Biochemist: The target is the bacterial MxaD protein, with this sequence: MHGIKLTLIAVTATFAWSAAAEAIEVKKRREAPGKPAEVWAVVGDFCAIKDWHPAVVECEQIEEGGDTYRLLTLGDGGKIKEKLTASDDTSYSYEIVEGPLPVKNYTATLEVGEDDEDDRVEIEWEAEFDADGVEDAEAEKIIVGIFNDGVSGIKTAAIEAYDKREAAAGNPVMKGREDIDKDKN

The starting minibinder is: QELLTPEELKAELKKAWVENHKRLVVIRKIGEADHAKNGKDGPLWKAYKKSKEEVAALFKAKRAEIAAREQ

A model of the two together, with the target as the first chain:
């Protein structure tokens, strides 16, 4: 039974060939200690981004027409409205509906999943979009910067949650962890 | 019958990308359950990771191919 599902995954990838046109893709990831559910409890709420992303100073969740949105306020006063398009217990996807970023047709997914190693997560933020009013390289650089800051903020939050768990269990908190950054730079 | 414009083709690719991520979430849960039981050698965990990589590579190749045709 499970082998049939794996075969369907491969067929699904082949089906994607019918789509056309290139877009910019940005994917950033970080490793952190803990379990996906533990990290998601801290960062997974749609408006939790104001707590883990240094560029976001306010977030308002809006329910409109049966859809969920977040209205982000940035440090410079700019506002970004984003629509939640999918979610599960450790990921969500969204689109930018309106805002000052020089992008269009923007869709993204934030995910916290298991790593190969036990008691470790992989934080992944991925987007696909077109440049709007600027060169592709400039639009890409802007999103790269936003995503780097974001995944680093989530890693910090994950480390804090993990250290609290370990302290409550009577385990020493390790400072200067040996495998502190497994990001594949 | 007219062919899709470059912008319509880009929109179709984004729909496929979003739908693919939704399916990968379901398959990830199966892979993570296997990983919890069997560790990094779990066959469904390995299959999930391989499928995720293959899908990403196919989308990247398709984007590049179609972008070259837009010239």
């Amino acid at each position: 039974m499970h082998g049939i599902k794996l075969t369907l995954i491969a067929v699904t990838a082949t089906f994607a060939w019918s789509a056309a046109a290139e877009a910019i893709e940005v994917k950033k990831r970080r490793e952190a200690p803990g379990k996906p559910a533990e990290v998601w409890a801290v960062v997974g709420d749609f408006c939790a981004i104001k707590d883990w992303h240094p560029a976001v100073v306010e977030c308002e969740q809006i329910e409109e027409g049966g859809d969920t949105y977040r209205l982000l306020t940035l440090g410079d006063g700019g506002k970004i409205k984003e629509k939640l398009t999918a979610s599960d217990d450790t990921s969500y996807s969204y689109e930018i509906v309106e805002g000052p970023l020089p992008v269009k047709n923007y869709t993204a997914t934030l995910e916290v999943g298991e790593d190969d190693e036990d008691d470790r997560v992989e934080i992944e933020w991925e987007a696909e979009f077109d440049a709007d009013g600027v060169e592709d390289a400039e639009a890409e650089k802007i999103i790269v910067g936003i995503f780097n800051d974001g995944v680093s903020g989530i890693k910090t939050a994950a480390i804090e949650a993990y250290d609290k768990r370990e302290a409550a269990a009577g385990n020493p908190v390790m400072k200067g962890r040996e495998d502190i950054d497994k990001d594949k730079n | 019958q007219e062919l899709l414009t470059p912008e319509e083709l880009k929109a179709e690719l984004k729909k496929a990308w979003v739908e693919n991520h939704k399916r990968l979430v379901v398959i990830r849960k199966i892979g993570e359950a296997d990983h919890a039981k069997n560790g990094k050698d779990g066959p469904l965990w390995k299959a999930y990771k391989k499928s995720k990589e293959e899908v990403a590579a196919l989308f990247k190749a398709k984007r590049a191919e179609i972008a070259a045709r837009e010239q």

All structures and binding effects discussed here are inferred by computation, not observed in experiments.

What happens with V to L at position 18 of the binder?

Structural biologist: It is predicted to be neutral, so the starting design remains our reference. Leucine adds a little hydrophobic bulk to helix 1, but neither version has a reliable placement on the target.

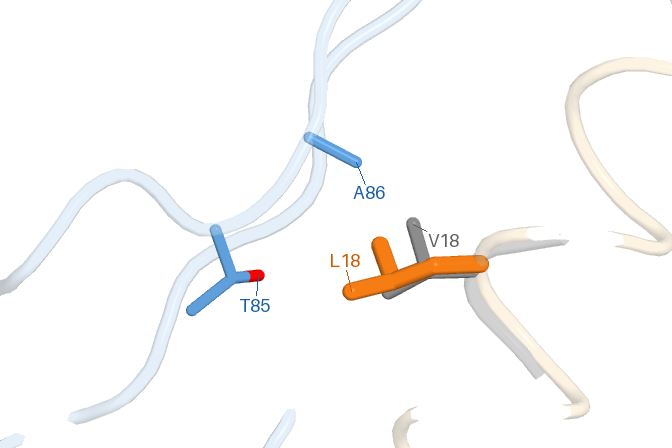
V to L at position 18, with the old binder laid onto the new pose: old side chain gray, new one orange, and target T85 and A86 blue. Dashes in these pictures mark polar contacts in a single prediction; some don't hold up in repeat predictions, and the text doesn't count them.

Biochemist: And V to R at position 25?

Structural biologist: That comes out behind in the prediction. A small nonpolar group on helix 1 becomes long and positive, but with the docking still uncertain, no contact explains the decline.

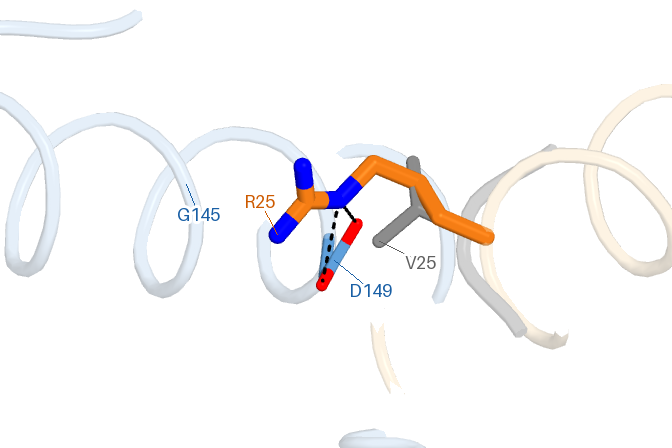
V to R at position 25, with the old binder overlaid on the new pose, showing target G145 and D149.

Biochemist: What about F to Y at position 59?

Structural biologist: It is predicted to be tolerated, with no real gain, so the reference stands. Tyrosine adds a hydroxyl to this helix 2 ring and only grazes target E25.

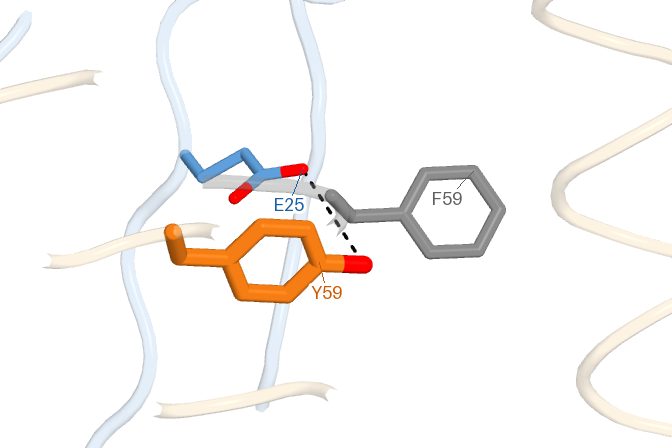
F to Y at position 59, overlaid on the new pose beside target E25.

Biochemist: How does E to Y at position 32 fare?

Structural biologist: It is computed to be unfavorable. Exchanging an acid on helix 1 for an aromatic ring leaves the binding mode unresolved, so the cause is unclear.

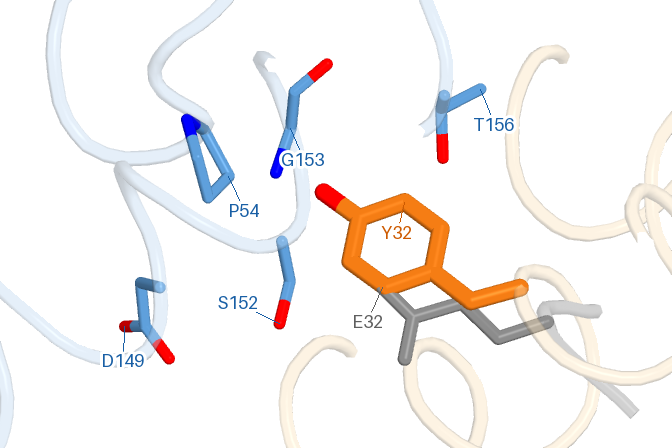
E to Y at position 32, overlaid on the new pose near target P54, D149 and S152.

Biochemist: And K to F at position 10?

Structural biologist: This variant also comes out behind in the prediction. Helix 1 trades a positive charge for a hydrophobic ring, with no dependable contacts to interpret before or after.

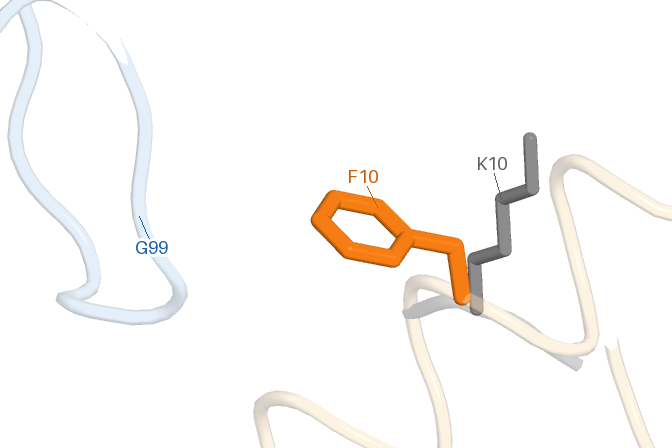
K to F at position 10, overlaid on the new pose near target G99.

Biochemist: What does I to M at position 66 do?

Structural biologist: It is predicted to be deleterious. A branched side chain near the end of helix 2 becomes more flexible, but neither design docks clearly enough to show why that matters.

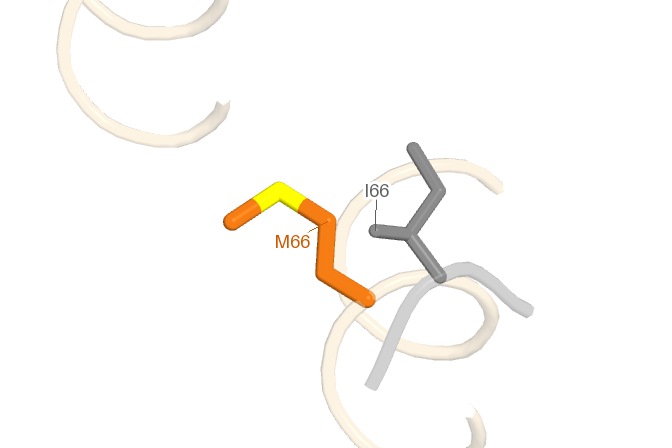
I to M at position 66, overlaid on the new pose, with no target residue near enough to draw.

Biochemist: And W to K at position 45?

Structural biologist: The mutation is computed to be unfavorable, and we keep the starting design. Helix 2 gives up a broad aromatic surface for a flexible amine, while the binder's placement stays uncertain.

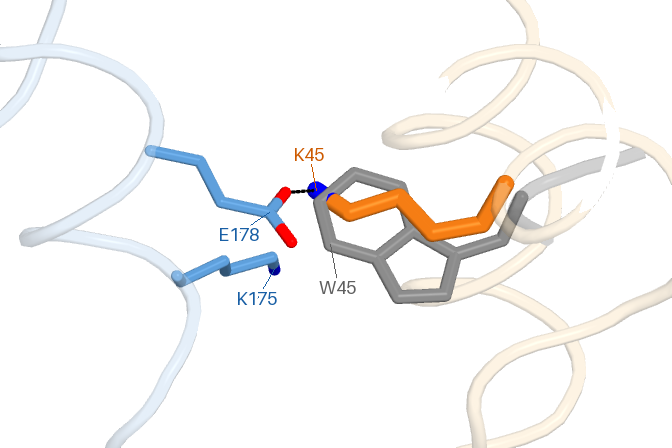
W to K at position 45, overlaid on the new pose near target K175 and E178.

Biochemist: What about K to R at position 14?

Structural biologist: That comes out ahead in the prediction and becomes the reference. The binder now adopts a defined pose, with R14 on helix 1 resting against target N105 and forming a salt bridge to target D130. Since the charge is unchanged, the gain probably reflects arginine's flat guanidinium group, which offers more packing surface and hydrogen-bond donors than lysine's amine.

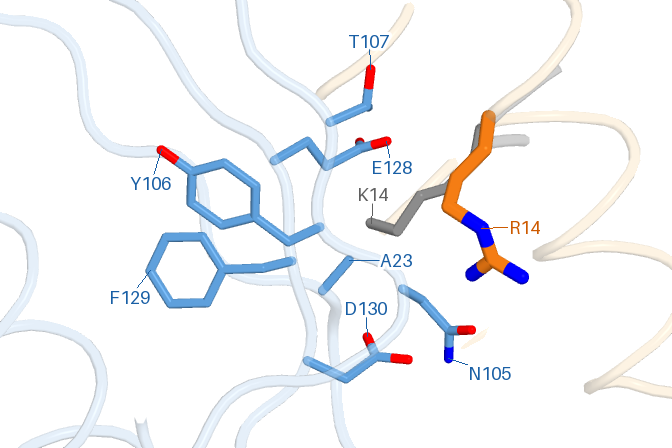
K to R at position 14, with target residues including N105, E128 and D130.

Biochemist: With R14 in place, what does E to A at position 32 do?

Structural biologist: It is predicted to be severely damaging. Binder E32 lies against target E114 and hydrogen-bonds to its backbone, despite their like charges. Alanine cannot supply that bond, which may be why the pose becomes uncertain.

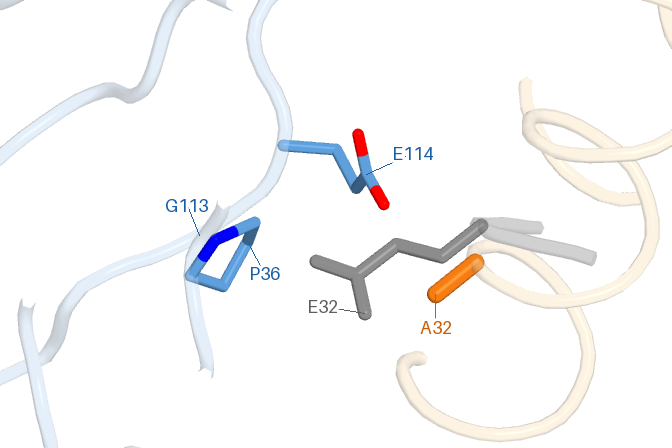
E to A at position 32, with target P36, G113 and E114.

Biochemist: And E to Y at position 32 on this reference?

Structural biologist: It comes out far behind in the prediction, again without a clear pose. As both a small and a bulky replacement fail, glutamate's particular fit against target E114 seems to outweigh the charge repulsion.

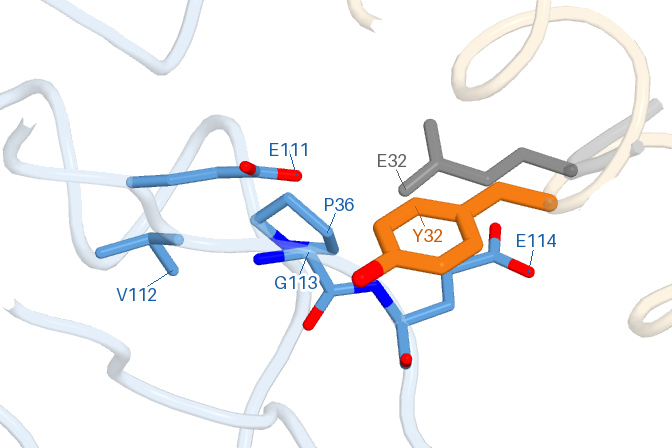
E to Y at position 32, laid onto the earlier pose near target E111, G113 and E114.

Biochemist: How about H to R at position 35?

Structural biologist: That is computed to be strongly unfavorable. On helix 1, H35 hydrogen-bonds to target E114 and the backbone of target D115 and D116, and nestles against D116. Arginine might seem suited to this acidic stretch, yet the docking becomes unreliable, suggesting that histidine's compact geometry matters more than added charge.

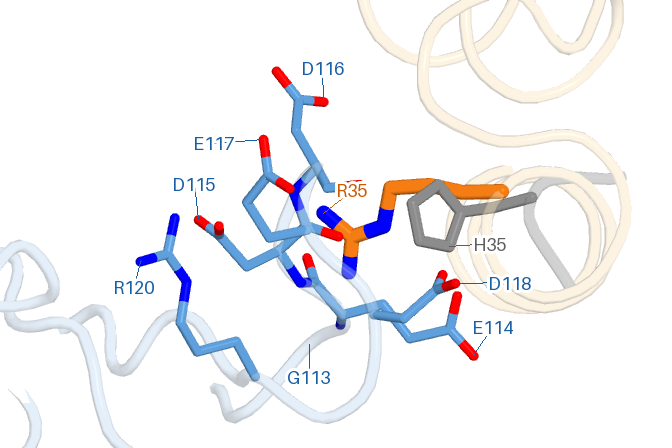
H to R at position 35, laid onto the earlier pose near target E114, D115 and D116.

Biochemist: What follows from W to Y at position 45?

Structural biologist: It is predicted to be highly deleterious. Binder W45 leans on target E114 and hydrogen-bonds to target D116, whereas the variant has no settled placement. Tyrosine's smaller ring and differently positioned donor probably cannot do both jobs.

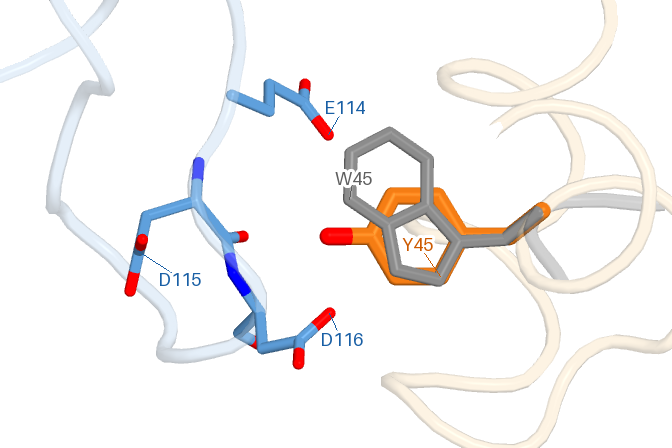
W to Y at position 45, laid onto the earlier pose beside target E114, D115 and D116.

Biochemist: And Y to K at position 48?

Structural biologist: This comes out far behind in the prediction, so the reference still carries only the R14 mutation. Y48 on helix 2 merely brushes target E111, which does not explain why lysine unsettles the pose. The ring might support the binder's own fold, but that is conjecture.

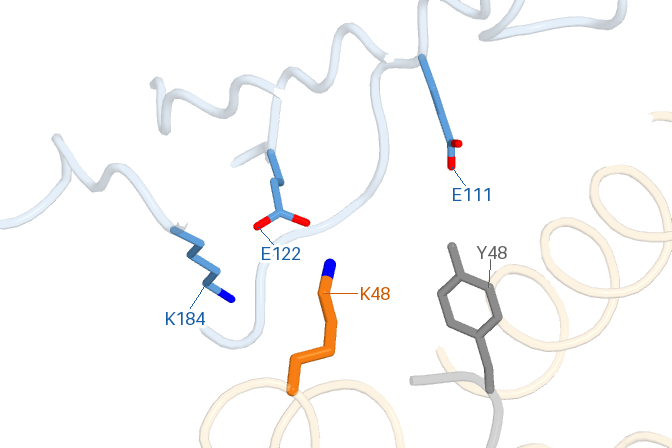
Y to K at position 48, laid onto the earlier pose near target E111, E122 and K184.

Biochemist: What about N to K at position 20?

Structural biologist: It is predicted to be strongly beneficial and joins R14 in the new reference. The asparagine on helix 1 has no consistent partner, whereas the longer, positive lysine forms a salt bridge with target E126.

The pose also shifts. Binder L13 takes over from R14 against target N105, while R14 moves onto target T85, near the like charge of target K83. Binder H21 and R28 lose their packing against target T109 and E111, respectively. The gain may reflect both the new bridge and this rearrangement.

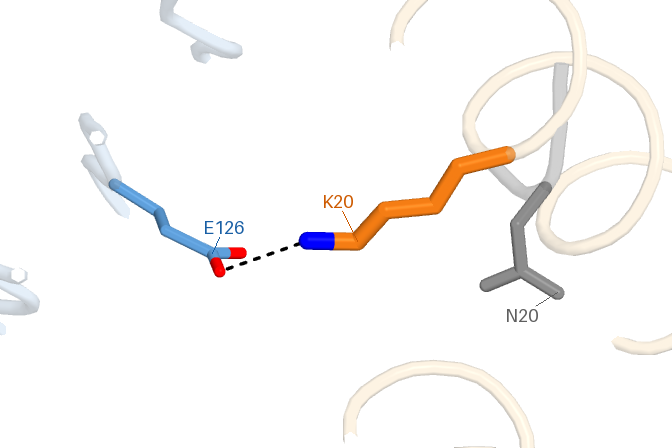
N to K at position 20, with target E126.

Biochemist: How does V to K at position 18 fare?

Structural biologist: It is computed to be highly unfavorable. Binder V18 sits against target T85 and A86, and with lysine the pose is no longer reliable. That patch seems to prefer a nonpolar partner, consistent with leucine's earlier neutrality, although that design had no clear pose.

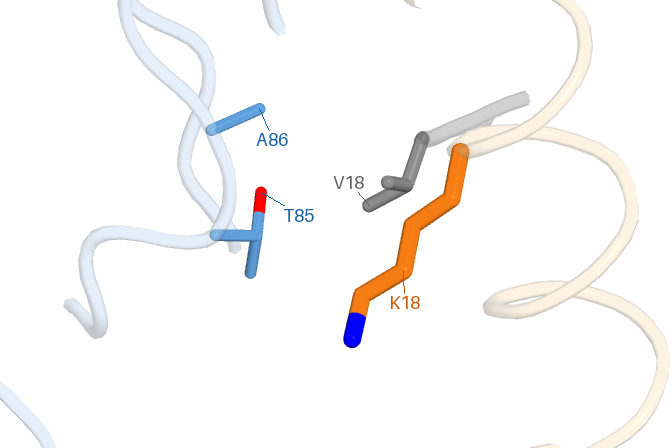
V to K at position 18, with target T85 and A86.

Biochemist: And K to F at position 29?

Structural biologist: That is predicted to be very damaging. K29 on helix 1 forms a salt bridge with target D89, and the variant lacks a convincing placement. A bulky hydrophobic ring is plausibly a poor neighbor for that acidic loop.

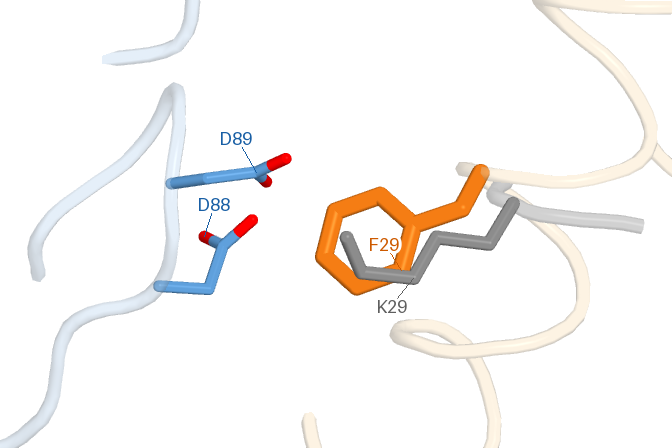
K to F at position 29, laid onto the earlier pose beside target D88 and D89.

Biochemist: What does E to Q at position 53 do?

Structural biologist: It is predicted to be neutral and is not carried forward. E53 on helix 2 forms a salt bridge with target R29, while uncharged glutamine makes no lasting contact. That bridge apparently contributes little.

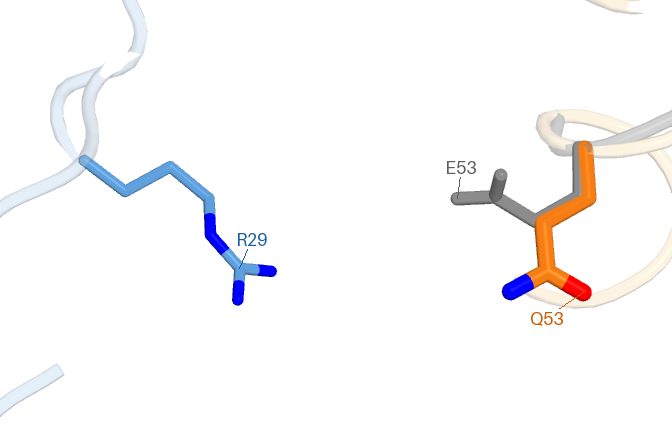
E to Q at position 53, with target R29.

Biochemist: And R to K at position 28?

Structural biologist: It is predicted to be tolerated, leaving the reference unchanged. R28 on helix 1 forms salt bridges with target D88 and E111 and a hydrogen bond to target T90. Lysine loses D88 but keeps the others, adding packing against E111 and a hydrogen bond to the backbone of target V112, which may compensate. The bridge from binder K29 to target D89 also disappears, so its loss alone probably does not explain the phenylalanine result.

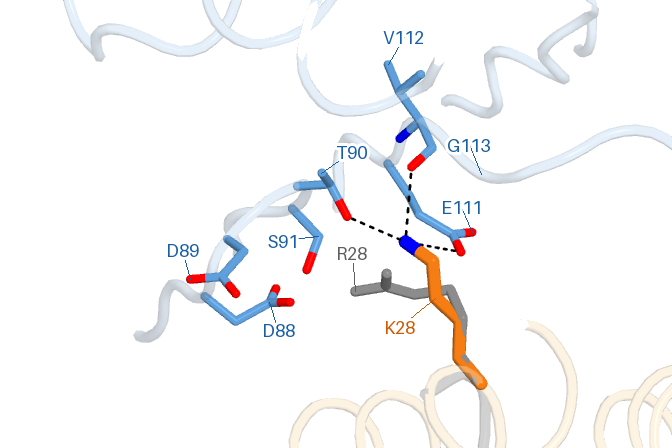
R to K at position 28, with target residues including D88, T90, E111 and V112.

Biochemist: Which design is best overall?

Structural biologist: The one combining K to R at position 14 with N to K at position 20. It comes out far ahead of the start in the prediction, with a confidently modelled interface. Its sequence is: QELLTPEELKAELRKAWVEKHKRLVVIRKIGEADHAKNGKDGPLWKAYKKSKEEVAALFKAKRAEIAAREQ

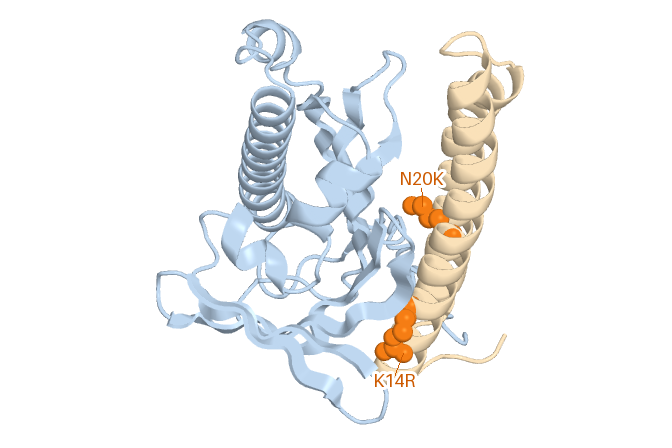
The final complex, with the target pale blue, the binder pale orange and the changed side chains, R14 and K20, as orange spheres.

Biochemist: So what does this target want from a binder?

Structural biologist: The predictions favor a helix laid across its strands, with well-placed positive side chains meeting its acids. Binder R14 pairs with target E95 in the final pose, K20 with target E126, and arginine or lysine at 28 with target E111. From helix 2, K49 reaches target D116, K52 target E111 and E124, and R63 target E128 and D130, though no variant tests these.

Centrally, binder W17 covers target T107, A108 and E126 to E128, and binder H21 hydrogen-bonds to target S91 and S93; both are likewise untested. Beside them, the predictions favor a nonpolar residue at 18 against target T85 and A86. Along target E114 to D116, they favor the specific shapes and hydrogen bonds of binder E32, H35 and W45.

They argue against replacing those residues, putting lysine at 18 or 48, or putting phenylalanine at 29, while the charge at 53 looks dispensable. Even on this acidic surface, added positive charge seems to help only where it reaches a partner without displacing a good fit.